Shaping a minibinder for a Nocardioides sensory transduction regulator

The target, a sensory transduction regulator from Nocardioides (possibly one domain of it): MSPVDVVRTWLEDNEIGFEETEDGTFSFSLPGERKLQTPVRLDLGPHSLGIHAFVCRRPDEQFERVYRWLLERNMKMYAVAFGIDHHGDIYLDARLPLSSVTTDDLDRLLGSVLTYADEAFNTILELGFESSIRKEWAWRIERGESTANLEAFRGWLEQ

The starting binder, 64 residues long: MRITLEEFKKKMEENGYELKKQHDTDDYTFLYFKSDKDSLFAYYDKLFDRVYDADFLYILFNED

This is the structural model for those sequences.
Amino acid sequence: MSPVDVVRTWLEDNEIGFEETEDGTFSFSLPGERKLQTPVRLDLGPHSLGIHAFVCRRPDEQFERVYRWLLERNMKMYAVAFGIDHHGDIYLDARLPLSSVTTDDLDRLLGSVLTYADEAFNTILELGFESSIRKEWAWRIERGESTANLEAFRGWLEQ
Amino acid sequence: MRITLEEFKKKMEENGYELKKQHDTDDYTFLYFKSDKDSLFAYYDKLFDRVYDADFLYILFNED
């Protein structure tokens, strides 16, 4: 199977809706439990498959704490790394040689992307977005709006 | 189904949603809308003119 066929087969086998260009770019979303949707782009190049998953925009505050935490996590992660672009937005990034593009390798790698993004999300928010989370919580409470999206942070929000 | 970002924003406004925050990246535009009853998060894929539901907190959209 060609690398394009391998990617397409993996997506279809996992029942993931996707968009595809004729030159080997794929876009889709991976569902999680904490980070409910992780946008992913796959780019087939002449020598490798690039994997780029959007995790979170640039933090509002405590940049040093957030980025240090991510760097420390990288040392314990399989085949994927957190990184930032020149905007400071946080991604999970990986690259496979085309000879390594198999359905088993994709399954392991994209499963890891989903797991790492999902596991990191609340920590990134707590460290990098505390002020914004507190403002939104207070606004919703004052107006009687739903706080369901913020429930994971209730413990420290009520302190 | 394909939709441009501007068509999507217009559709949301027609359904009673106000855009509260927008964050642009190279590949995506992330959007946070509010209505009288709920909030909706979405991201727009610039390459494919597609919009996806995003169940992210509004804080992904740090625009004043």

The binder's sheet and loops meet target strands carrying E19, S27, P39, R41 and F54. Beside these lie target loops holding K35, L36 and R57, and helices holding F121, L125, E136 and R140.

All structures and outcomes here are computed predictions, not measurements. Each design makes several changes to the template, the best binder so far, which is initially the starting sequence. Changes always refer to binder residues.

Q: Binder L47 rests on target T25 and R41, F56 on target K35 and F121, and F61 grazes target R57. L47R/F56L/F61Y: keep or toss?

A: Toss; predicted binding worsens, and the binder cannot be placed reliably. Arginine beside target R41 may be repelled, though any of the changes could be responsible.

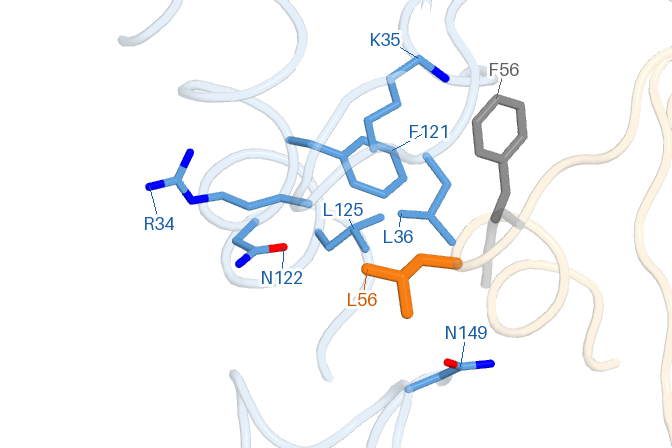
F56L near target K35 and F121, with old side chains gray, new ones orange and target residues blue. Dashes in these pictures mark polar contacts in a single prediction; some don't hold up in repeat predictions, and the text doesn't count them.

Q: Binder K21 and Y58 have no stable partners, while N62 hydrogen-bonds to target D60. Weaker or stronger: the binder with K21R/Y58F/N62F?

A: Stronger, by prediction, so this becomes the template. R21 stays free, F58 brushes target K35 and Q37, and F62 brushes target R57. Binder D55 gains a backbone hydrogen bond to target Q37. These light contacts do not clearly explain the gain.

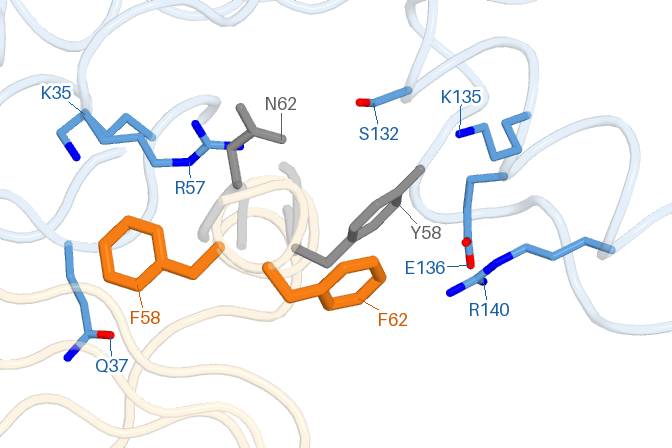
Y58F/N62F with target K35, Q37, R57 and E136.

Q: Binder Y52 skims target E19, and F61 lies against target F54 and R57. Is Y52L/F61I an upgrade or a downgrade?

A: A large predicted downgrade, with no dependable pose. Both changes replace flat rings with branched side chains, which may fit the target or support the binder's fold less well.

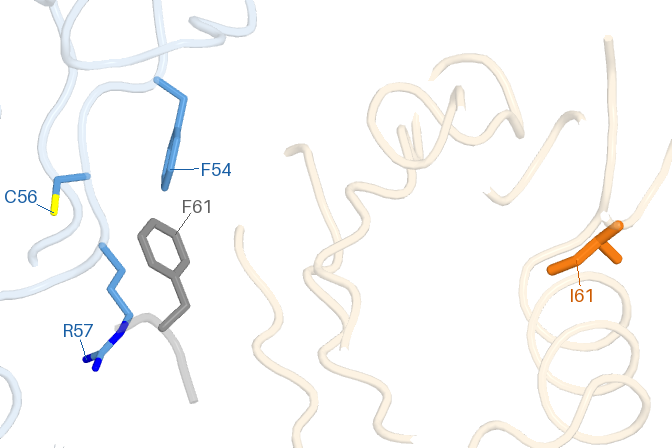
F61I overlaid on the template's pose, with target F54, C56 and R57.

Q: Binder D27 forms a salt bridge with target R41, S39 has no regular partner, and E63 sits near the like-charged target D60. How would binding shift with D27A/S39E/E63W?

A: It is predicted to strengthen, and the template takes all three. A27 gives up its bridge, but E39 forms one with target R140. W63 grazes target E136, and binder F62 settles against that residue. The new charge pair and the relief of repulsion plausibly outweigh the loss.

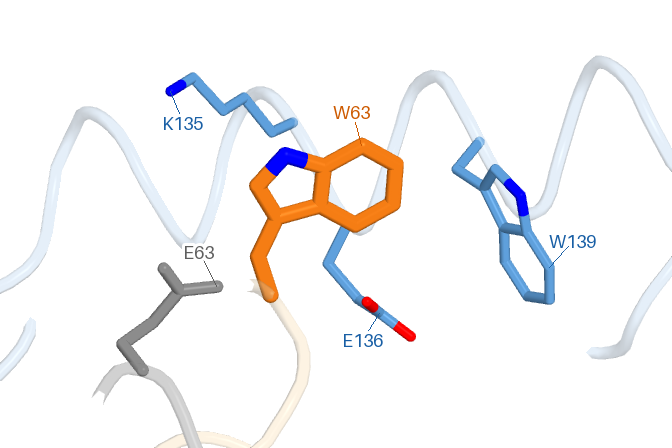
E63W with target K135, E136 and W139, the old binder overlaid on the new pose.

Q: Binder F30 meets target F54, F48 covers target E19, E20, T21 and S27, and F58 touches target N149. Could you check whether F30R/F48W/F58S makes a better binder?

A: It makes a far poorer one in the prediction, with no trustworthy placement. Three phenylalanines give way to a charged, a bulkier and a small polar side chain, and any might disrupt the fit.

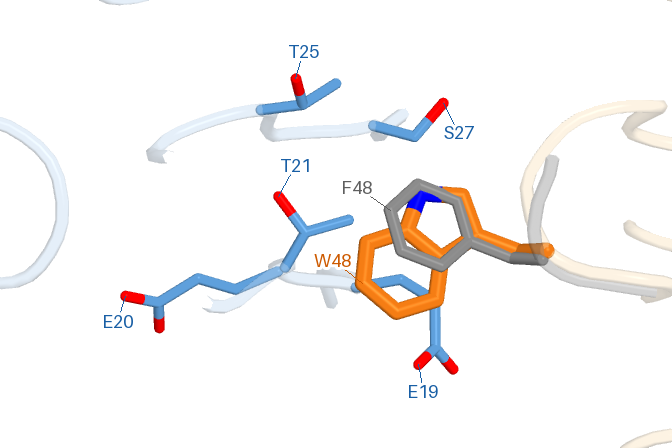
F48W overlaid on the template's pose, with target E19, E20, T21 and S27.

Q: Binder Y28 leans on target P39, L47 on target T21, T25 and R41, and I59 on target L125, L150 and F153. Y28E/L47G/I59T: keep or toss?

A: Toss; modelled binding worsens sharply and the pose becomes uncertain. The likely cost is nonpolar surface removed at three places at once.

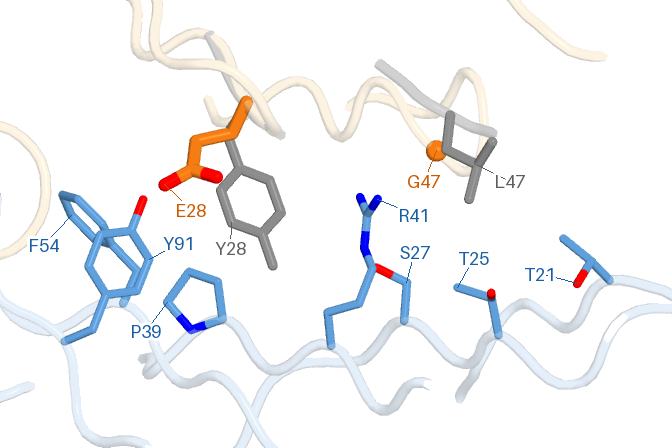
Y28E/L47G overlaid on the template's pose, with target T25, P39 and R41.

Q: Binder L47 and F48 together cover target E19 to T21, T25, S27 and R41, while D55 touches target L36. Weaker or stronger with L47V/F48A/D55E?

A: Weaker, as computed. V47 retains only target T25, A48 only target E19, and binder D45 loses its salt bridge to target R41. E55 still reaches target L36, so the shrunken pair is the likelier cause.

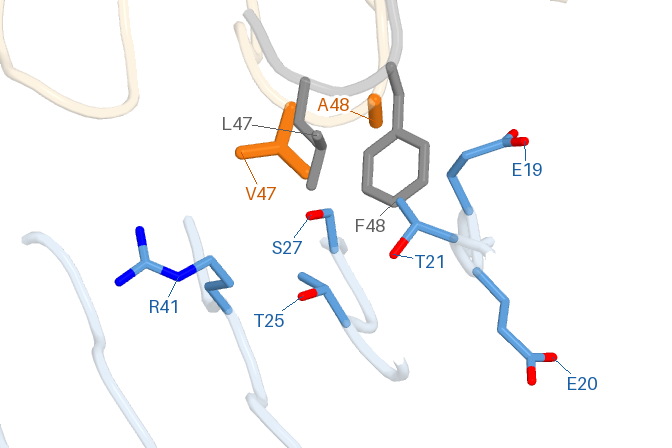
L47V/F48A with target E19, T21, T25 and R41.

Q: Binder Y52 lightly touches target E19, S27 and Q37, A54 grazes target Q37, and F62 nestles against target S132, I133 and E136. Is Y52F/A54V/F62Y an upgrade or a downgrade?

A: A steep predicted downgrade. V54 contacts target Q37 more fully, but F52 only skims target E19, and Y62 only skims target E136. The added hydroxyl may dislodge ring 62, though such modest contact changes hardly explain the size of the drop.

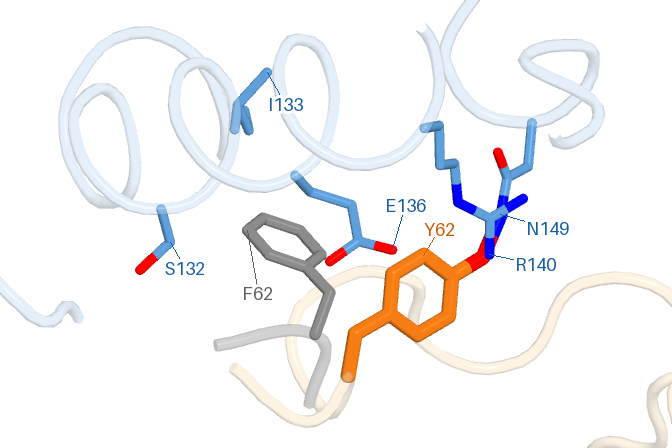
F62Y with target S132, I133 and E136.

Q: Binder E39 pairs with target R140. L60 sits among target C56, R57, L125 and F129, with a backbone hydrogen bond to R57. How would binding shift with E39S/L60E?

A: It would likely weaken. S39 loses the salt bridge, while E60 keeps leucine's contacts but brings a charge into largely nonpolar surroundings. Either could hurt, despite a new bridge from binder K34 to target E136.

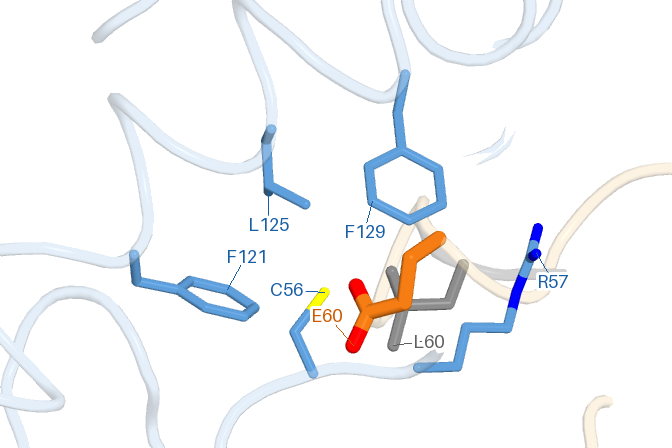
L60E with target C56, R57, L125 and F129.

Q: Binder A27 grazes target R41, F30 rests on target F54, and D53 makes a backbone hydrogen bond with target Q37. Would you expect A27L/F30D/D53I to beat the template?

A: No, it is predicted to bind less well. The pose shifts: L27 reaches target R41, H52 and Y91, but I53 lacks the bond to target Q37, and binder L60 loses its bond to target R57. Aspartate at 30 is probably also a poor neighbor for target F54.

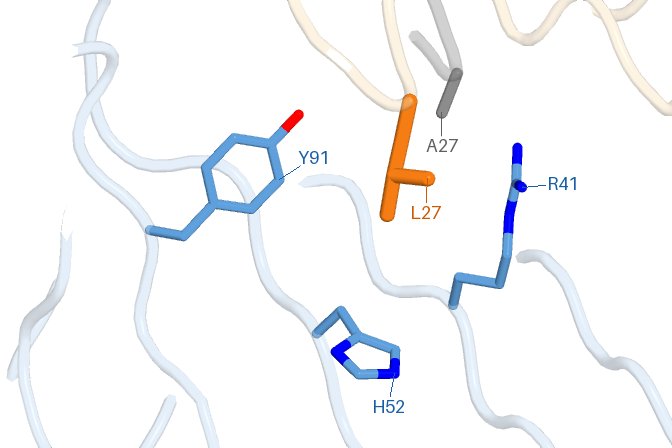
A27L with target R41, H52 and Y91.

Q: Binder Y32 brushes target R140, F48 covers target E19 to T21 and S27, and F56 lies along target K35 to Q37 and P39. Y32E/F48N/F56E: keep or toss?

A: Toss; predicted binding falls steeply, and no reliable pose emerges. Two broad ring contacts are traded for polar side chains, probably sacrificing much of the packing.

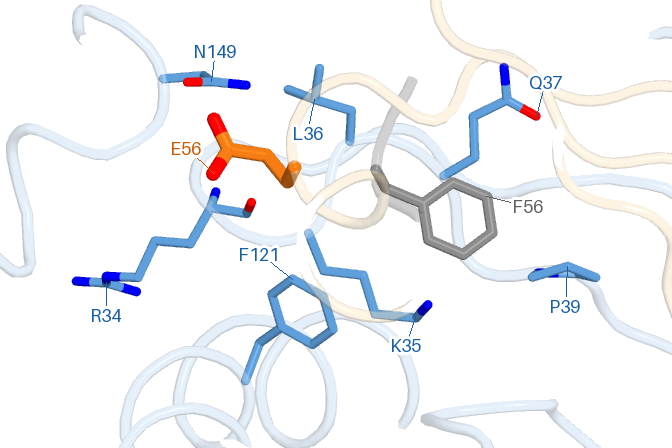
F56E overlaid on the template's pose, with target K35, L36, Q37 and P39.

Q: Binder L47 touches target T21, T25 and R41, and L60 touches target C56, R57, L125 and F129. Weaker or stronger with L47N/L60K?

A: Much weaker in the model. N47 finds no lasting partner, K60 ends up near the like-charged target R140, and binder D45 loses its bridge to target R41. Both positions appear better served here by uncharged, nonpolar leucine.

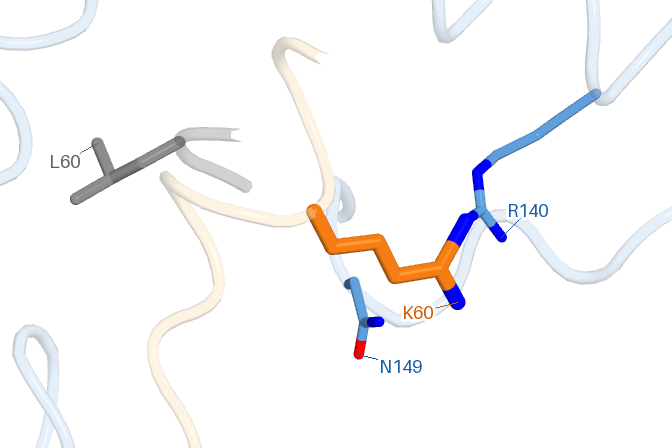
L60K with target R140 and N149, the old binder overlaid on the new pose.

Q: Binder H23 lies against target R57 and hydrogen-bonds to target D89, while Y32 just reaches target R140. Is H23Y/Y32A an upgrade or a downgrade?

A: A predicted upgrade, and the new template. Y23 preserves both interactions and adds packing against target D89, while A32 makes no regular contact. Binder T25 and Y28 now reach target F54. The larger ring may seat this edge better, although removing Y32 could also help.

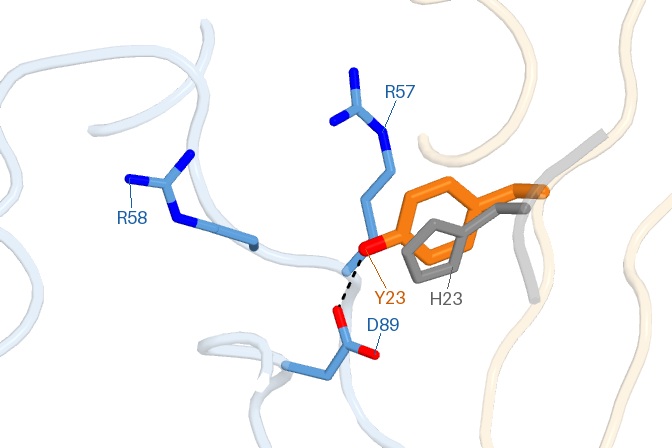
H23Y with target R57, R58 and D89.

Q: Binder A27 has a backbone hydrogen bond to target R41, and Y43 rests on target P39. W63 hydrogen-bonds to target E136 and leans on target W139. How would binding shift with A27E/Y43K/W63F?

A: It would probably not shift, so the template stays. E27 bridges to target R41, K43 keeps target P39 and bonds to target S29, and F63 moves against target S132 and K135. Binder Y28 loses target F54, so gains and losses may cancel.

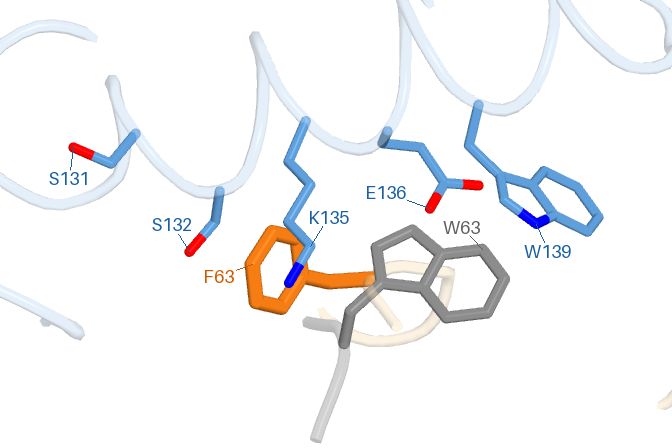
W63F with target S132, K135, E136 and W139.

Q: Binder E39 and R50 form salt bridges with target R140 and E19 respectively, and F58 contacts target F121. Does E39I/R50M/F58V make a better binder?

A: No, a poorer one by prediction. I39 and M50 stay near their partners but cannot pair with their charges, and V58 loses contact. Binder K34 also loses a bridge to target E145. Lost charge pairing and lost ring packing could both contribute.

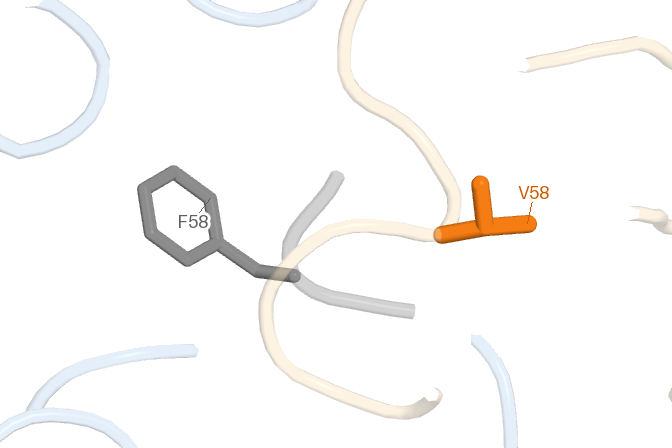
F58V, the old binder overlaid on the new pose, with no target residue close enough to draw.

Q: Binder T25 meets target F54, F62 skims target R57 and S132, and W63 engages target E136 and W139. T25F/F62W/W63N: keep or toss?

A: Toss; computed binding worsens. F25 adds contacts with target R57 and D89, but binder Y23 loses its hydrogen bond to that aspartate, perhaps crowded out. W62 has no stable partner, and N63 retains only target W139.

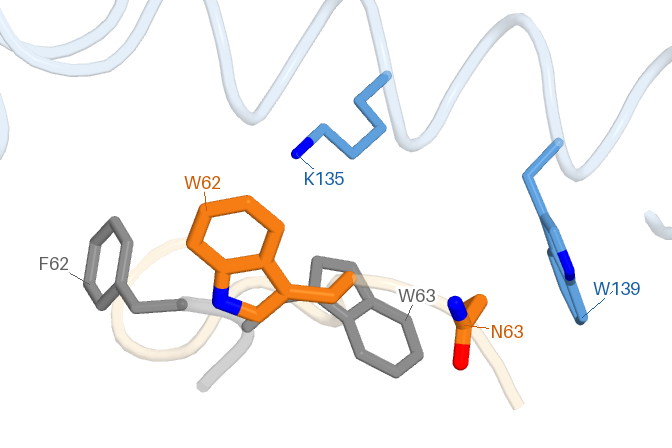
F62W/W63N with target K135 and W139, the old binder overlaid on the new pose.

Q: Binder Y28 covers target P39 and F54, Y43 also touches target P39, and F58 touches target F121. Weaker or stronger with Y28R/Y43F/F58Y?

A: Neither, as predicted, and the template is retained. R28 and F43 both keep target P39, although R28 nears the like-charged target R41 and Y58 loses contact. A new hydrogen bond from binder Y23 to the backbone of target R58 may compensate.

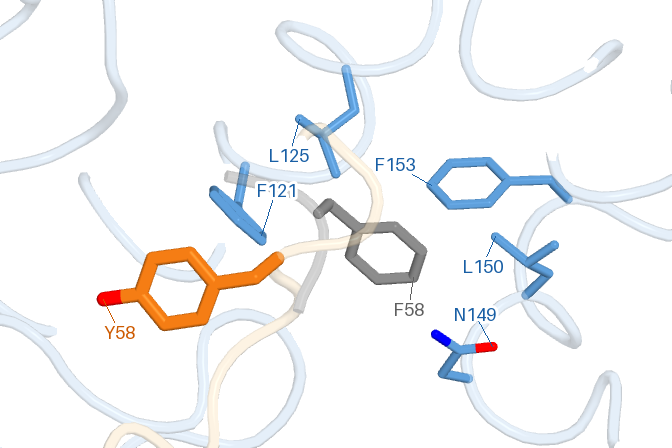
F58Y with target F121, L125 and F153.

Q: Binder Y28 lies on target P39 and F54, and F30 shares that phenylalanine. Is Y28R/F30V an upgrade or a downgrade?

A: A severe predicted downgrade, with no credible placement. Y28R was tolerated in the previous design, so suspicion falls on F30V, or on losing both rings over target F54 together.

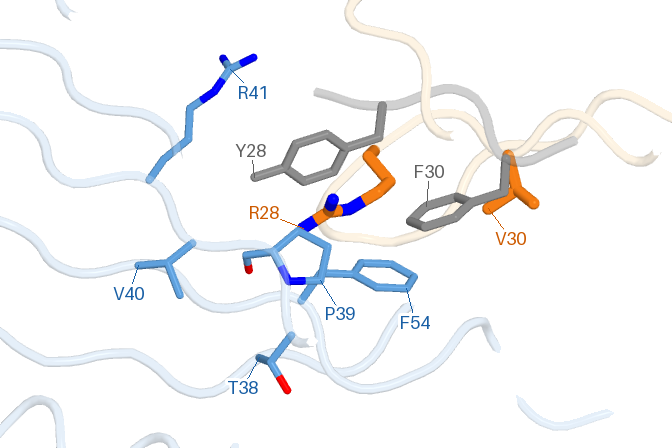
Y28R/F30V overlaid on the template's pose, with target P39, R41 and F54.

Q: In the current template, binder F56 has no persistent contact, and L57 touches target N149. How would binding shift with F56P/L57K?

A: It is expected to strengthen, and both changes are kept. P56 takes over target N149. K57 lies along target F121, L125 and F153 and hydrogen-bonds to the backbone of target R34, while binder D55 bonds to the backbone of target L36. Proline may stiffen the loop, and lysine offers both a nonpolar stem and a polar tip.

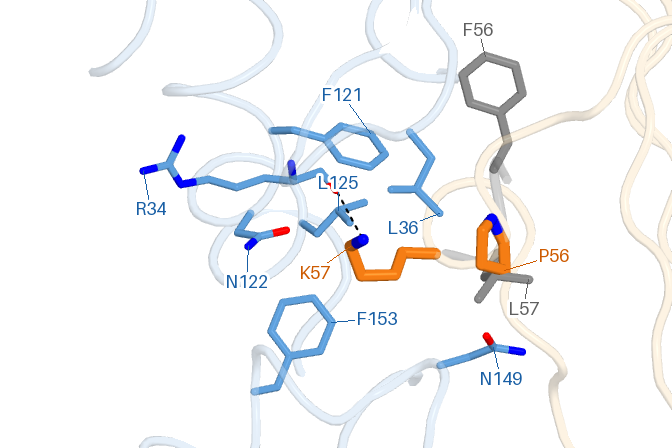
F56P/L57K with target R34, F121, L125, N149 and F153.

That design is the best overall, predicted to bind far better than the starting binder, with a confidently modelled interface. It carries K21R/H23Y/D27A/Y32A/S39E/F56P/L57K/Y58F/N62F/E63W.

Its sequence: MRITLEEFKKKMEENGYELKRQYDTDAYTFLAFKSDKDELFAYYDKLFDRVYDADPKFILFFWD

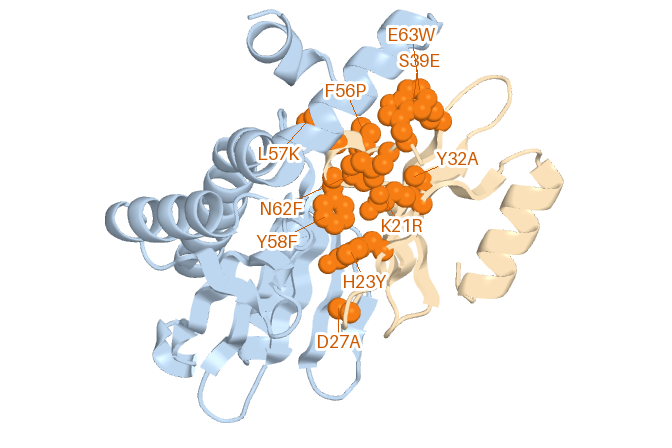
The final complex, with target pale blue, binder pale orange and changed side chains as orange spheres.

What does this target want? Since changes always came in groups, no single preference is proven. The predictions favor aromatic cover over target P39 and F54, especially from binder F30, assisted by Y28. They favor tyrosine at binder 23 against target R57 and D89, and leucine and phenylalanine at binder 47 and 48 across the target strands bearing E19 to S27. Around this packing, they favor complementary charges: binder E39 with target R140, D45 with target R41, and R50 with target E19.

In the binder's tail, the predictions favor P56 with K57, reaching past target F121 and L125 to a backbone partner. Binder F58 adds a ring against target F54 and F121, L60 meets target L150, and W63 rests on target K135 and W139. Binder positions 27, 43 and, with F30 present, 28 appear more forgiving.

The predictions argue against shrinking binder 30, 47, 48 or 58, making those positions polar, or putting a charge at 60. Extra bulk or an extra salt bridge is no guarantee of better predicted binding, since neighboring contacts can be lost in exchange.